The target is ribosomal RNA small subunit methyltransferase E, and the binder is a nanobody (VHH).

Target sequence: MSLPVFFSTQVAEAAVGHVLTFGEDVAGHAVRVRRLGPGDELEVVDGSGTRVRGTVSSASANELGLHIASVTHTDQDQPRLVLVQALAKSDRDLQAIEAATEIGVDEVIPWAAERSIADWPAKKREKLAAKWDNVLRAASLQARRSRFPLRHDLVRGTGLTSALAETDTVYVLHEAAELKLSQALSTDSPANSSTAEESSAGEESSTPASGRIVLVVGPEGGVSDAELDALADVGAKAVLLGPTVLRSSSAGAAGLVMAQNSLGRW

Starting design: DVQLVESGGGVVQPGGSLRLSCVASGYTVSRNTNGWYRQAPGKEREKVAHISFEGNTDYADSAKGRFTISRDESKNTVYLQMNSLRPEDTAAYYCRALILDDMEKYWGQGTLVTVSS

Modelled complex:
Amino acid sequence: MSLPVFFSTQVAEAAVGHVLTFGEDVAGHAVRVRRLGPGDELEVVDGSGTRVRGTVSSASANELGLHIASVTHTDQDQPRLVLVQALAKSDRDLQAIEAATEIGVDEVIPWAAERSIADWPAKKREKLAAKWDNVLRAASLQARRSRFPLRHDLVRGTGLTSALAETDTVYVLHEAAELKLSQALSTDSPANSSTAEESSAGEESSTPASGRIVLVVGPEGGVSDAELDALADVGAKAVLLGPTVLRSSSAGAAGLVMAQNSLGRW
Amino acid sequence: DVQLVESGGGVVQPGGSLRLSCVASGYTVSRNTNGWYRQAPGKEREKVAHISFEGNTDYADSAKGRFTISRDESKNTVYLQMNSLRPEDTAAYYCRALILDDMEKYWGQGTLVTVSS
Repeated sequence: MSLPVFFSTQVAEAAVGHVLTFGEDVAGHAVRVRRLGPGDELEVVDGSGTRVRGTVSSASANELGLHIASVTHTDQDQPRLVLVQALAKSDRDLQAIEAATEIGVDEVIPWAAERSIADWPAKKREKLAAKWDNVLRAASLQARRSRFPLRHDLVRGTGLTSALAETDTVYVLHEAAELKLSQALSTDSPANSSTAEESSAGEESSTPASGRIVLVVGPEGGVSDAELDALADVGAKAVLLGPTVLRSSSAGAAGLVMAQNSLGRW
Repeated sequence: DVQLVESGGGVVQPGGSLRLSCVASGYTVSRNTNGWYRQAPGKEREKVAHISFEGNTDYADSAKGRFTISRDESKNTVYLQMNSLRPEDTAAYYCRALILDDMEKYWGQGTLVTVSS
């Protein structure tokens, strides 16, 4: 059925017909845990859009040789989907980004919102960021994605707007909003917006900039007044998902499904 | 159309009290974020107090312990109770709303507060 998928940046320059040799980073899981050996098929992704499929040619405790049968490159879909996720206790922010990854989110931004109970203190920031990276990678491999979501650096309070650009379409999920996200997505219609590509027909200097769709999910205690003020200043729209109230850990996934559907991807 | 009309300003001696009112029309105060700002002569406008959609209050350091923001949904009005007034509180006071459904900020015309001995 589906082949097991592993991660290694070595495959970024892989070629059909060659043998690539992987060390402990792949062999540890593939050989010792999954018990793969010569003749078995598997896939390796680089997290940046490259996927190889091949047959194990050699296997030992610390090393695996893979004869490459195919190499596939997947481009980044545009517009990119971005989730700004407020930190949460009991790994609920990890649940949110795990689900978002399965749904196809392209970027995640950890946010120490003013009303978040959880934080990334400076001494623990690298460890906590690595925990997010591990969840994104594991979820990507489980969902068979060859391109992993980009994790941005932590933003705080009103400083979340430093991670936003003028070309972004920004929605803050708010239970008191009357505008439904589905209606806002239909009106803003990023799938029908290709004017940047059309308007650059005579220029050679760069690829056209593509906007992002950004969903902002606040903590259980809500988005603060100061954060709403800052979001208003950058043109964000406040939106409602549906008739029921979703927890912070679920709201992002639901919004991402709506965005994927409006783009015709789902 | 959104309109905010302030009243209740005046002249008062140091240590006195005033209650400012902001009557809102075109939106519901309890469904949106409201606040009071002030601008003294020759100075930039500054936040005094906010009251969120949920009823949570937030105050500038200069206002804490002396000023209280509140609202009355039945009158669609936002209040600022100012106690223990000081000469440095002399300013034009402005009501502001952030309307959630359009994410736009709206301002009243202001009411003058003068604290002088």

Residues are numbered sequentially along each chain, not by an antibody scheme. All structures and binding effects here are computed, and however plausible, none has been measured.

The nanobody sits against a target helix and its neighbouring loops and strands. In CDR3, Leu98, Leu100 and Met103 cover a largely nonpolar surface, while Arg96 and Lys105 pair with the target's Asp229 and Asp233. Phe53 in CDR2 rests on the target's His174 and Ala176. Binder Arg31 and Glu54 form salt bridges with target Glu178 and Arg115, respectively.

## Variant 1: positions 53, 96 and 98

Tyrosine in place of both Phe53 and Arg96, with valine in place of Leu98, is predicted to bind more weakly than the running best, here the starting design. Tyr53 adds a hydrogen bond to the target's Glu175, but Tyr96 reduces the Asp229 salt bridge to a hydrogen bond, and the shorter Val98 no longer packs against Leu228 and Asp229. Either loss could contribute, and the edits are dropped.

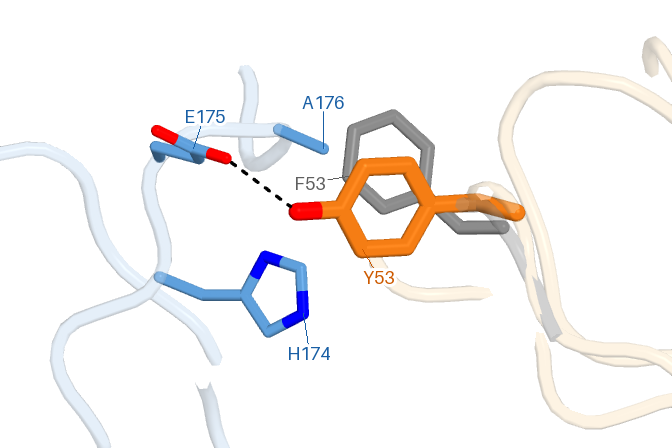
Tyrosine in place of Phe53 near target His174, Glu175 and Ala176, with the old side chain gray, the new one orange and target residues blue. The close-ups each come from a single predicted structure, whose polar contacts are dashed; only those that persist from model to model count as bonds in the text.

## Variant 2: positions 51 and 56

Valine in place of Ile51 and alanine in place of Asn56 likely leave complex formation unaffected. Position 51 grazes the target's Asp225 either way, and Ala56 gives up only a marginal contact with Arg115. Neither edit is kept.

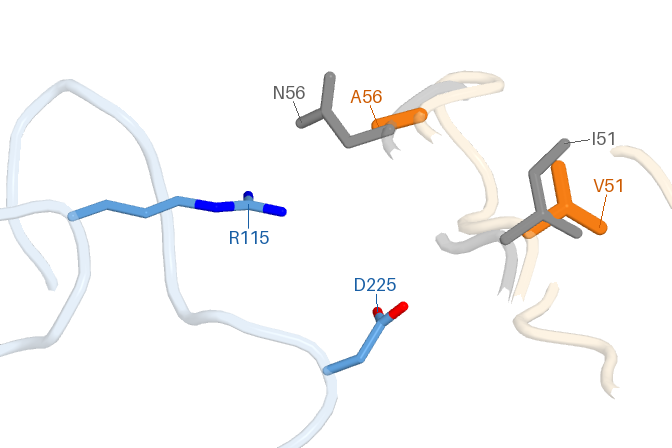
Valine in place of Ile51 and alanine in place of Asn56, with target Arg115 and Asp225.

## Variant 3: positions 52, 58 and 103

With glycine in place of Ser52, threonine in place of Asp58 and leucine in place of Met103, predicted affinity falls below the running best. Positions 52 and 58 make little or no contact before or after. Methionine lies across the target's Leu231, Ala232, Ala236, Lys237 and Ala238, whereas branched leucine misses Leu231 and Ala238. That shorter reach is a plausible cause, and the set is discarded.

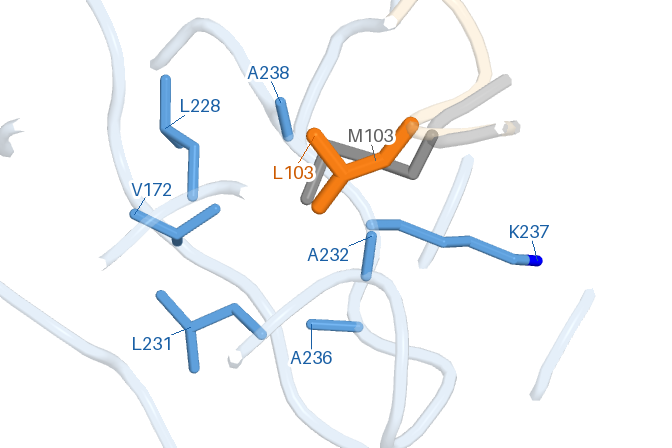
Leucine in place of Met103, with target residues including Leu231, Ala232, Ala236, Lys237 and Ala238.

## Variant 4: position 100

Isoleucine in place of Leu100 gives stronger predicted binding than the running best. It retains the target's His174, Ala176 and Leu228 and exchanges Ala238 for Ala177. Binder Phe53 also gains packing against Glu175, and Met103 against Leu228. Branching nearer the backbone seems to suit this patch, and Ile100 is carried forward.

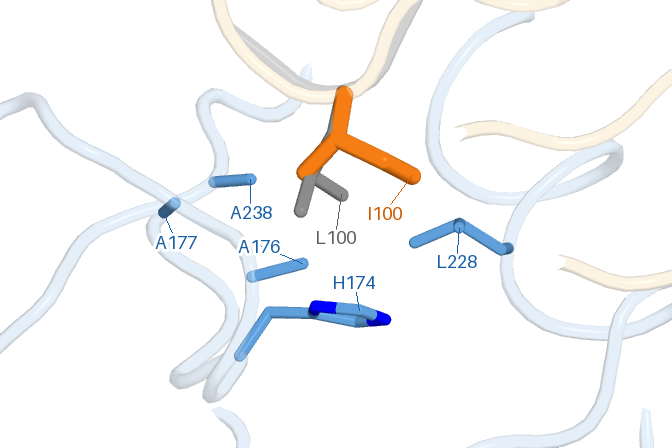
Isoleucine in place of Leu100, with target His174, Ala176, Ala177, Leu228 and Ala238.

## Variant 5: positions 56 and 105

Tyrosine in place of Asn56 and arginine in place of Lys105 likely favor complex formation. The aromatic ring packs against the target's Arg115, which asparagine only brushed. Arg105, with its broad charged group, pairs with both Asp229 and Asp233 and touches Ala232, whereas lysine paired with Asp233 alone. Binder Arg31 gains a hydrogen bond to the Ala176 backbone, although Ile100 and Met103 lose Leu228. Both edits are kept, their separate contributions unknown.

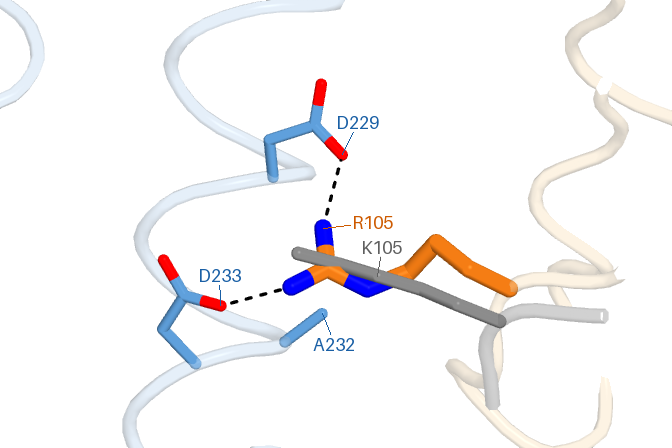
Arginine in place of Lys105, with target Asp229, Ala232 and Asp233.

## Variant 6: positions 53, 100 and 103

With tyrosine in place of Phe53 and leucine in place of both Ile100 and Met103, predicted affinity drops far below the running best. Tyr53 again hydrogen-bonds to the target's Glu175, but Leu100 makes only glancing contacts and Leu103 misses Leu231. Binder Leu98 and Arg105 also lose some packing. The nonpolar center appears to loosen, and none of the edits is retained.

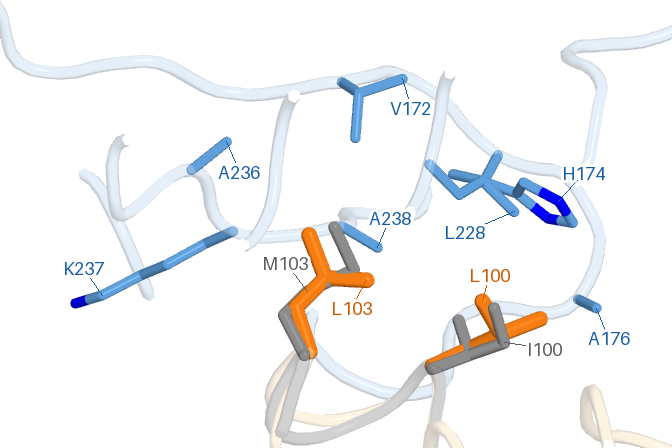
Leucine in place of Met103 and Ile100, with target residues including His174, Ala176, Leu228 and Ala238.

## Variant 7: position 52

Glycine in place of Ser52 is predicted to be about equivalent to the running best. Serine only skims the target's Arg115 and Asp225, and glycine still skims Asp225. The hydroxyl appears dispensable, but the running best is unchanged.

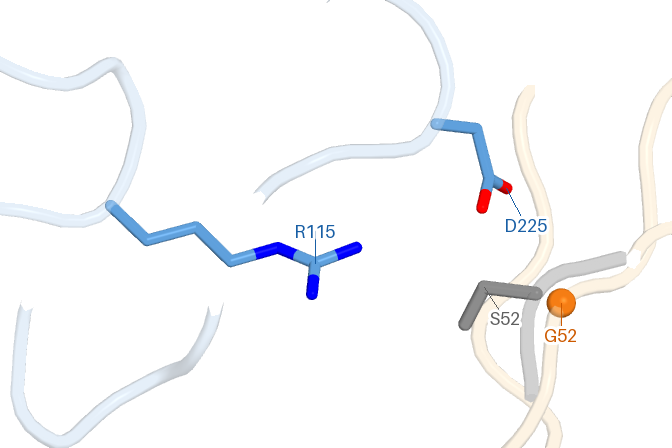
Glycine in place of Ser52, with target Arg115 and Asp225.

## Variant 8: positions 51, 53 and 98

Leucine in place of Ile51, arginine in place of Phe53 and tyrosine in place of Leu98 likely disfavor complex formation strongly. The complex cannot be modelled reliably, so no new contacts explain the result. Phe53 had packed against the target's His174 to Ala176, and Leu98 against Leu228 and Asp229. Added charge or bulk there may be disruptive, and the variant is set aside.

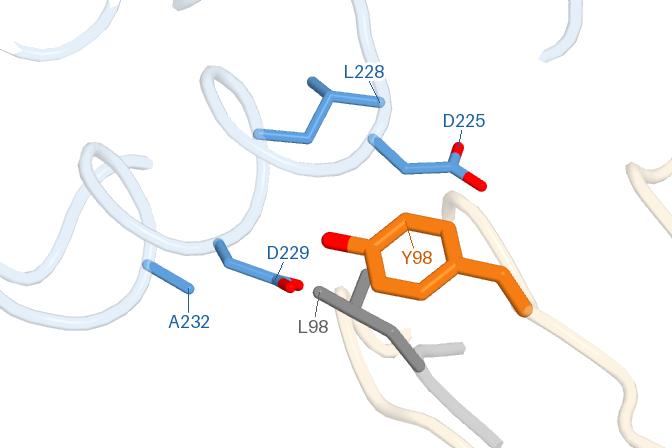
Tyrosine in place of Leu98, with target Asp225, Leu228, Asp229 and Ala232.

## Variant 9: positions 33 and 52

With asparagine in place of Thr33 and lysine in place of Ser52, predicted affinity decreases sharply. Asn33 preserves threonine's hydrogen bond to the target's Asp225 but not its packing. Lys52 lies against Asp225 yet brings positive charge near Arg115, suggesting repulsion. Binder His50 gains a hydrogen bond to Asp225, while Arg31 loses its bond to Ala176 and Leu98 its packing on Asp229. Both edits are dropped.

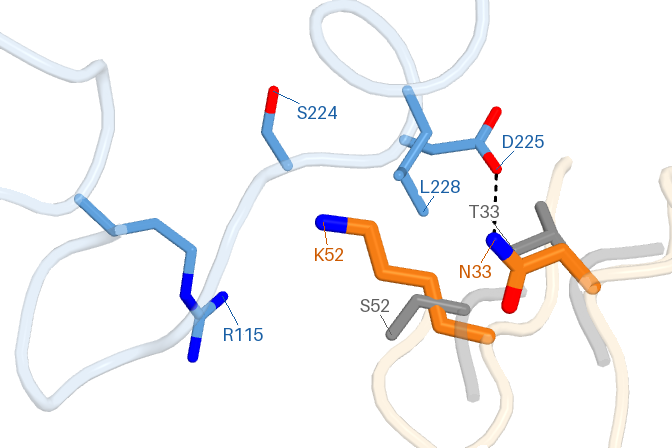
Lysine in place of Ser52 and asparagine in place of Thr33, with target Arg115, Ser224, Asp225 and Leu228.

## Variant 10: positions 31, 52 and 54

Lysine in place of Arg31, with glycine in place of both Ser52 and Glu54, gives stronger predicted binding than the running best. The Gly52 backbone now hydrogen-bonds to the target's Asp225. The other changes are losses: position 31 gives up its Ala176 hydrogen bond, position 54 its Arg115 salt bridge, and binder Arg105 its Ala232 contact. Since Gly52 alone made little difference, the glycines may together let CDR2 settle differently, though the contacts do not fully explain the gain. All three edits are carried forward.

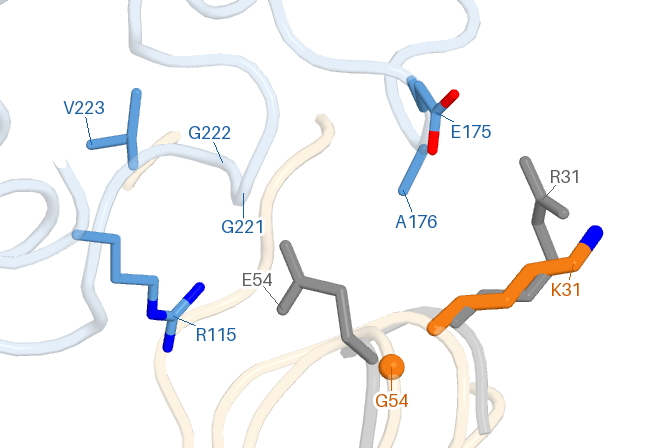
Lysine in place of Arg31 and glycine in place of Glu54, with target residues including Arg115, Glu175 and Ala176.

## Variant 11: positions 51 and 100

Tyrosine in place of Ile51 and methionine in place of Ile100 likely disfavor complex formation. Position 51 remains marginal. Ile100 at this stage packs against the target's His174, Ala177 and Leu228, and methionine loses Ala177. Binder Thr33 and Asp101 lose hydrogen bonds, and Phe53 loses Glu175, suggesting a wider shift. The running best stands.

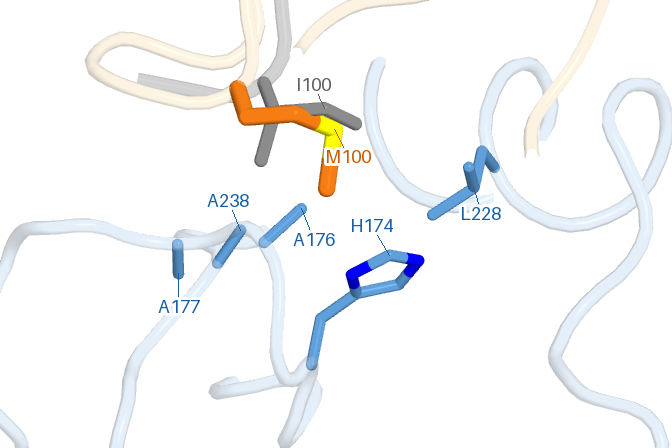
Methionine in place of Ile100, with target His174, Ala176, Ala177, Leu228 and Ala238.

## Variant 12: position 101

With leucine in place of Asp101, predicted affinity is lower than for the running best. Leucine still packs against the target's Glu178 and removes a like-charge pairing, but its side chain cannot reproduce aspartate's hydrogen bond to the Glu178 backbone. That bond apparently outweighs the repulsion, and Asp101 stays.

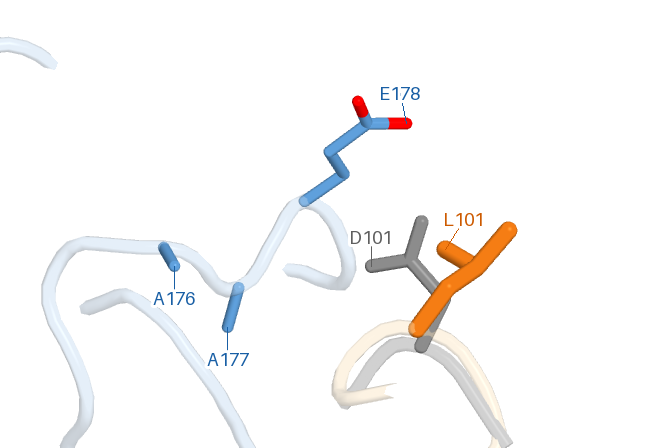
Leucine in place of Asp101, with target Ala176, Ala177 and Glu178.

## Variant 13: position 96

Lysine in place of Arg96 is predicted to bind more weakly than the running best. The salt bridge to the target's Asp229 survives and binder Arg105 regains Ala232, so the contacts do not explain the decline. Arginine may offer better pairing geometry, and it is retained.

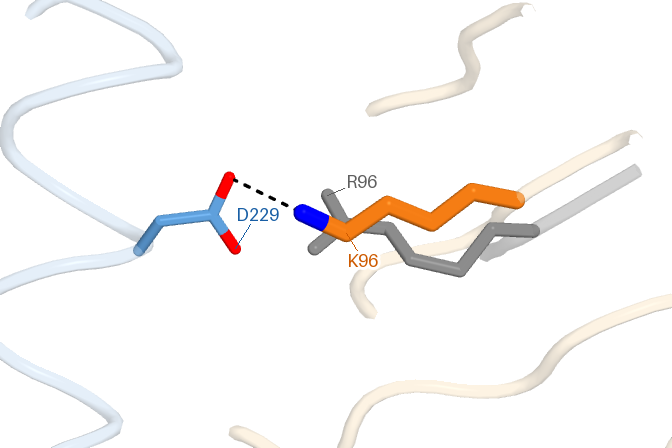
Lysine in place of Arg96, with target Asp229.

## Variant 14: position 52

Proline in place of Gly52 likely disfavors complex formation by a wide margin. Proline packs against the target's Asp225 but lacks a backbone NH, and glycine's hydrogen bond disappears. Its ring may also constrain the loop. Gly52 stays.

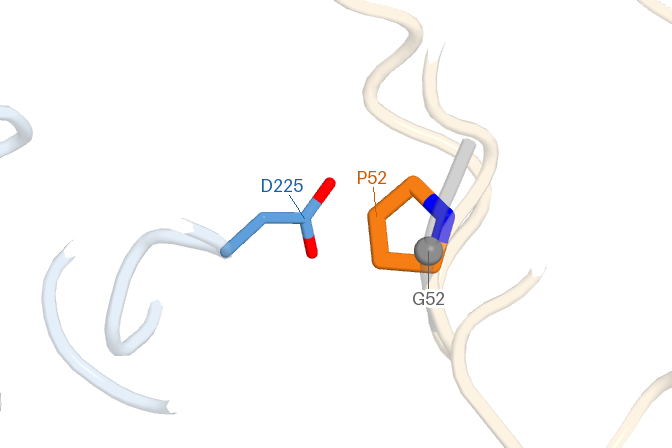
Proline in place of Gly52, with target Asp225.

## The final design

Variant 10 is the best overall, with a confidently modelled interface and predicted binding far stronger than at the start. It carries Lys31, Gly52, Gly54, Tyr56, Ile100 and Arg105.

Final design: DVQLVESGGGVVQPGGSLRLSCVASGYTVSKNTNGWYRQAPGKEREKVAHIGFGGYTDYADSAKGRFTISRDESKNTVYLQMNSLRPEDTAAYYCRALIIDDMERYWGQGTLVTVSS

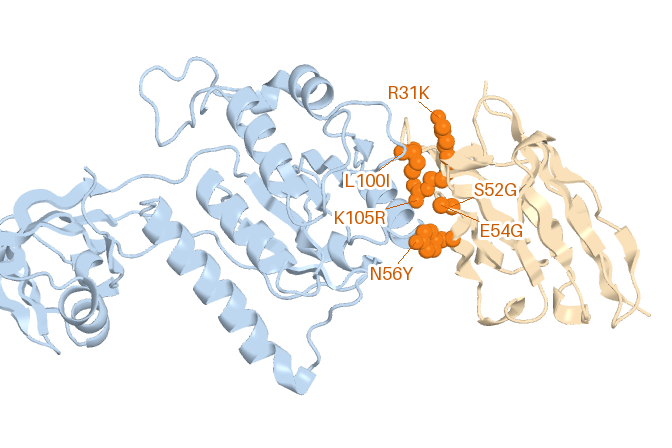
The whole final complex, with the target pale blue, the binder pale orange and side chains that differ from the start as orange spheres.

The predictions favor a closely fitted nonpolar center on the binder: isoleucine at 100 against target His174, Ala177 and Leu228, supported by Phe53, Leu98 and the long Met103. They favor arginines at 96 and 105 facing target Asp229 and Asp233, and a hydrogen-bonding aspartate at 101. Target Asp225 is served by binder Thr33, His50 and the backbone of Gly52, and target Arg115 by the Tyr56 ring. Only Ile100, Arg96, Asp101 and Gly52 are compared through single edits, so the other preferences are less certain.

The predictions argue against proline at 52, lysine at 96, leucine at 100 or 101 and, more tentatively, against lysine at 52, leucine at 103 or replacing Phe53 and Leu98.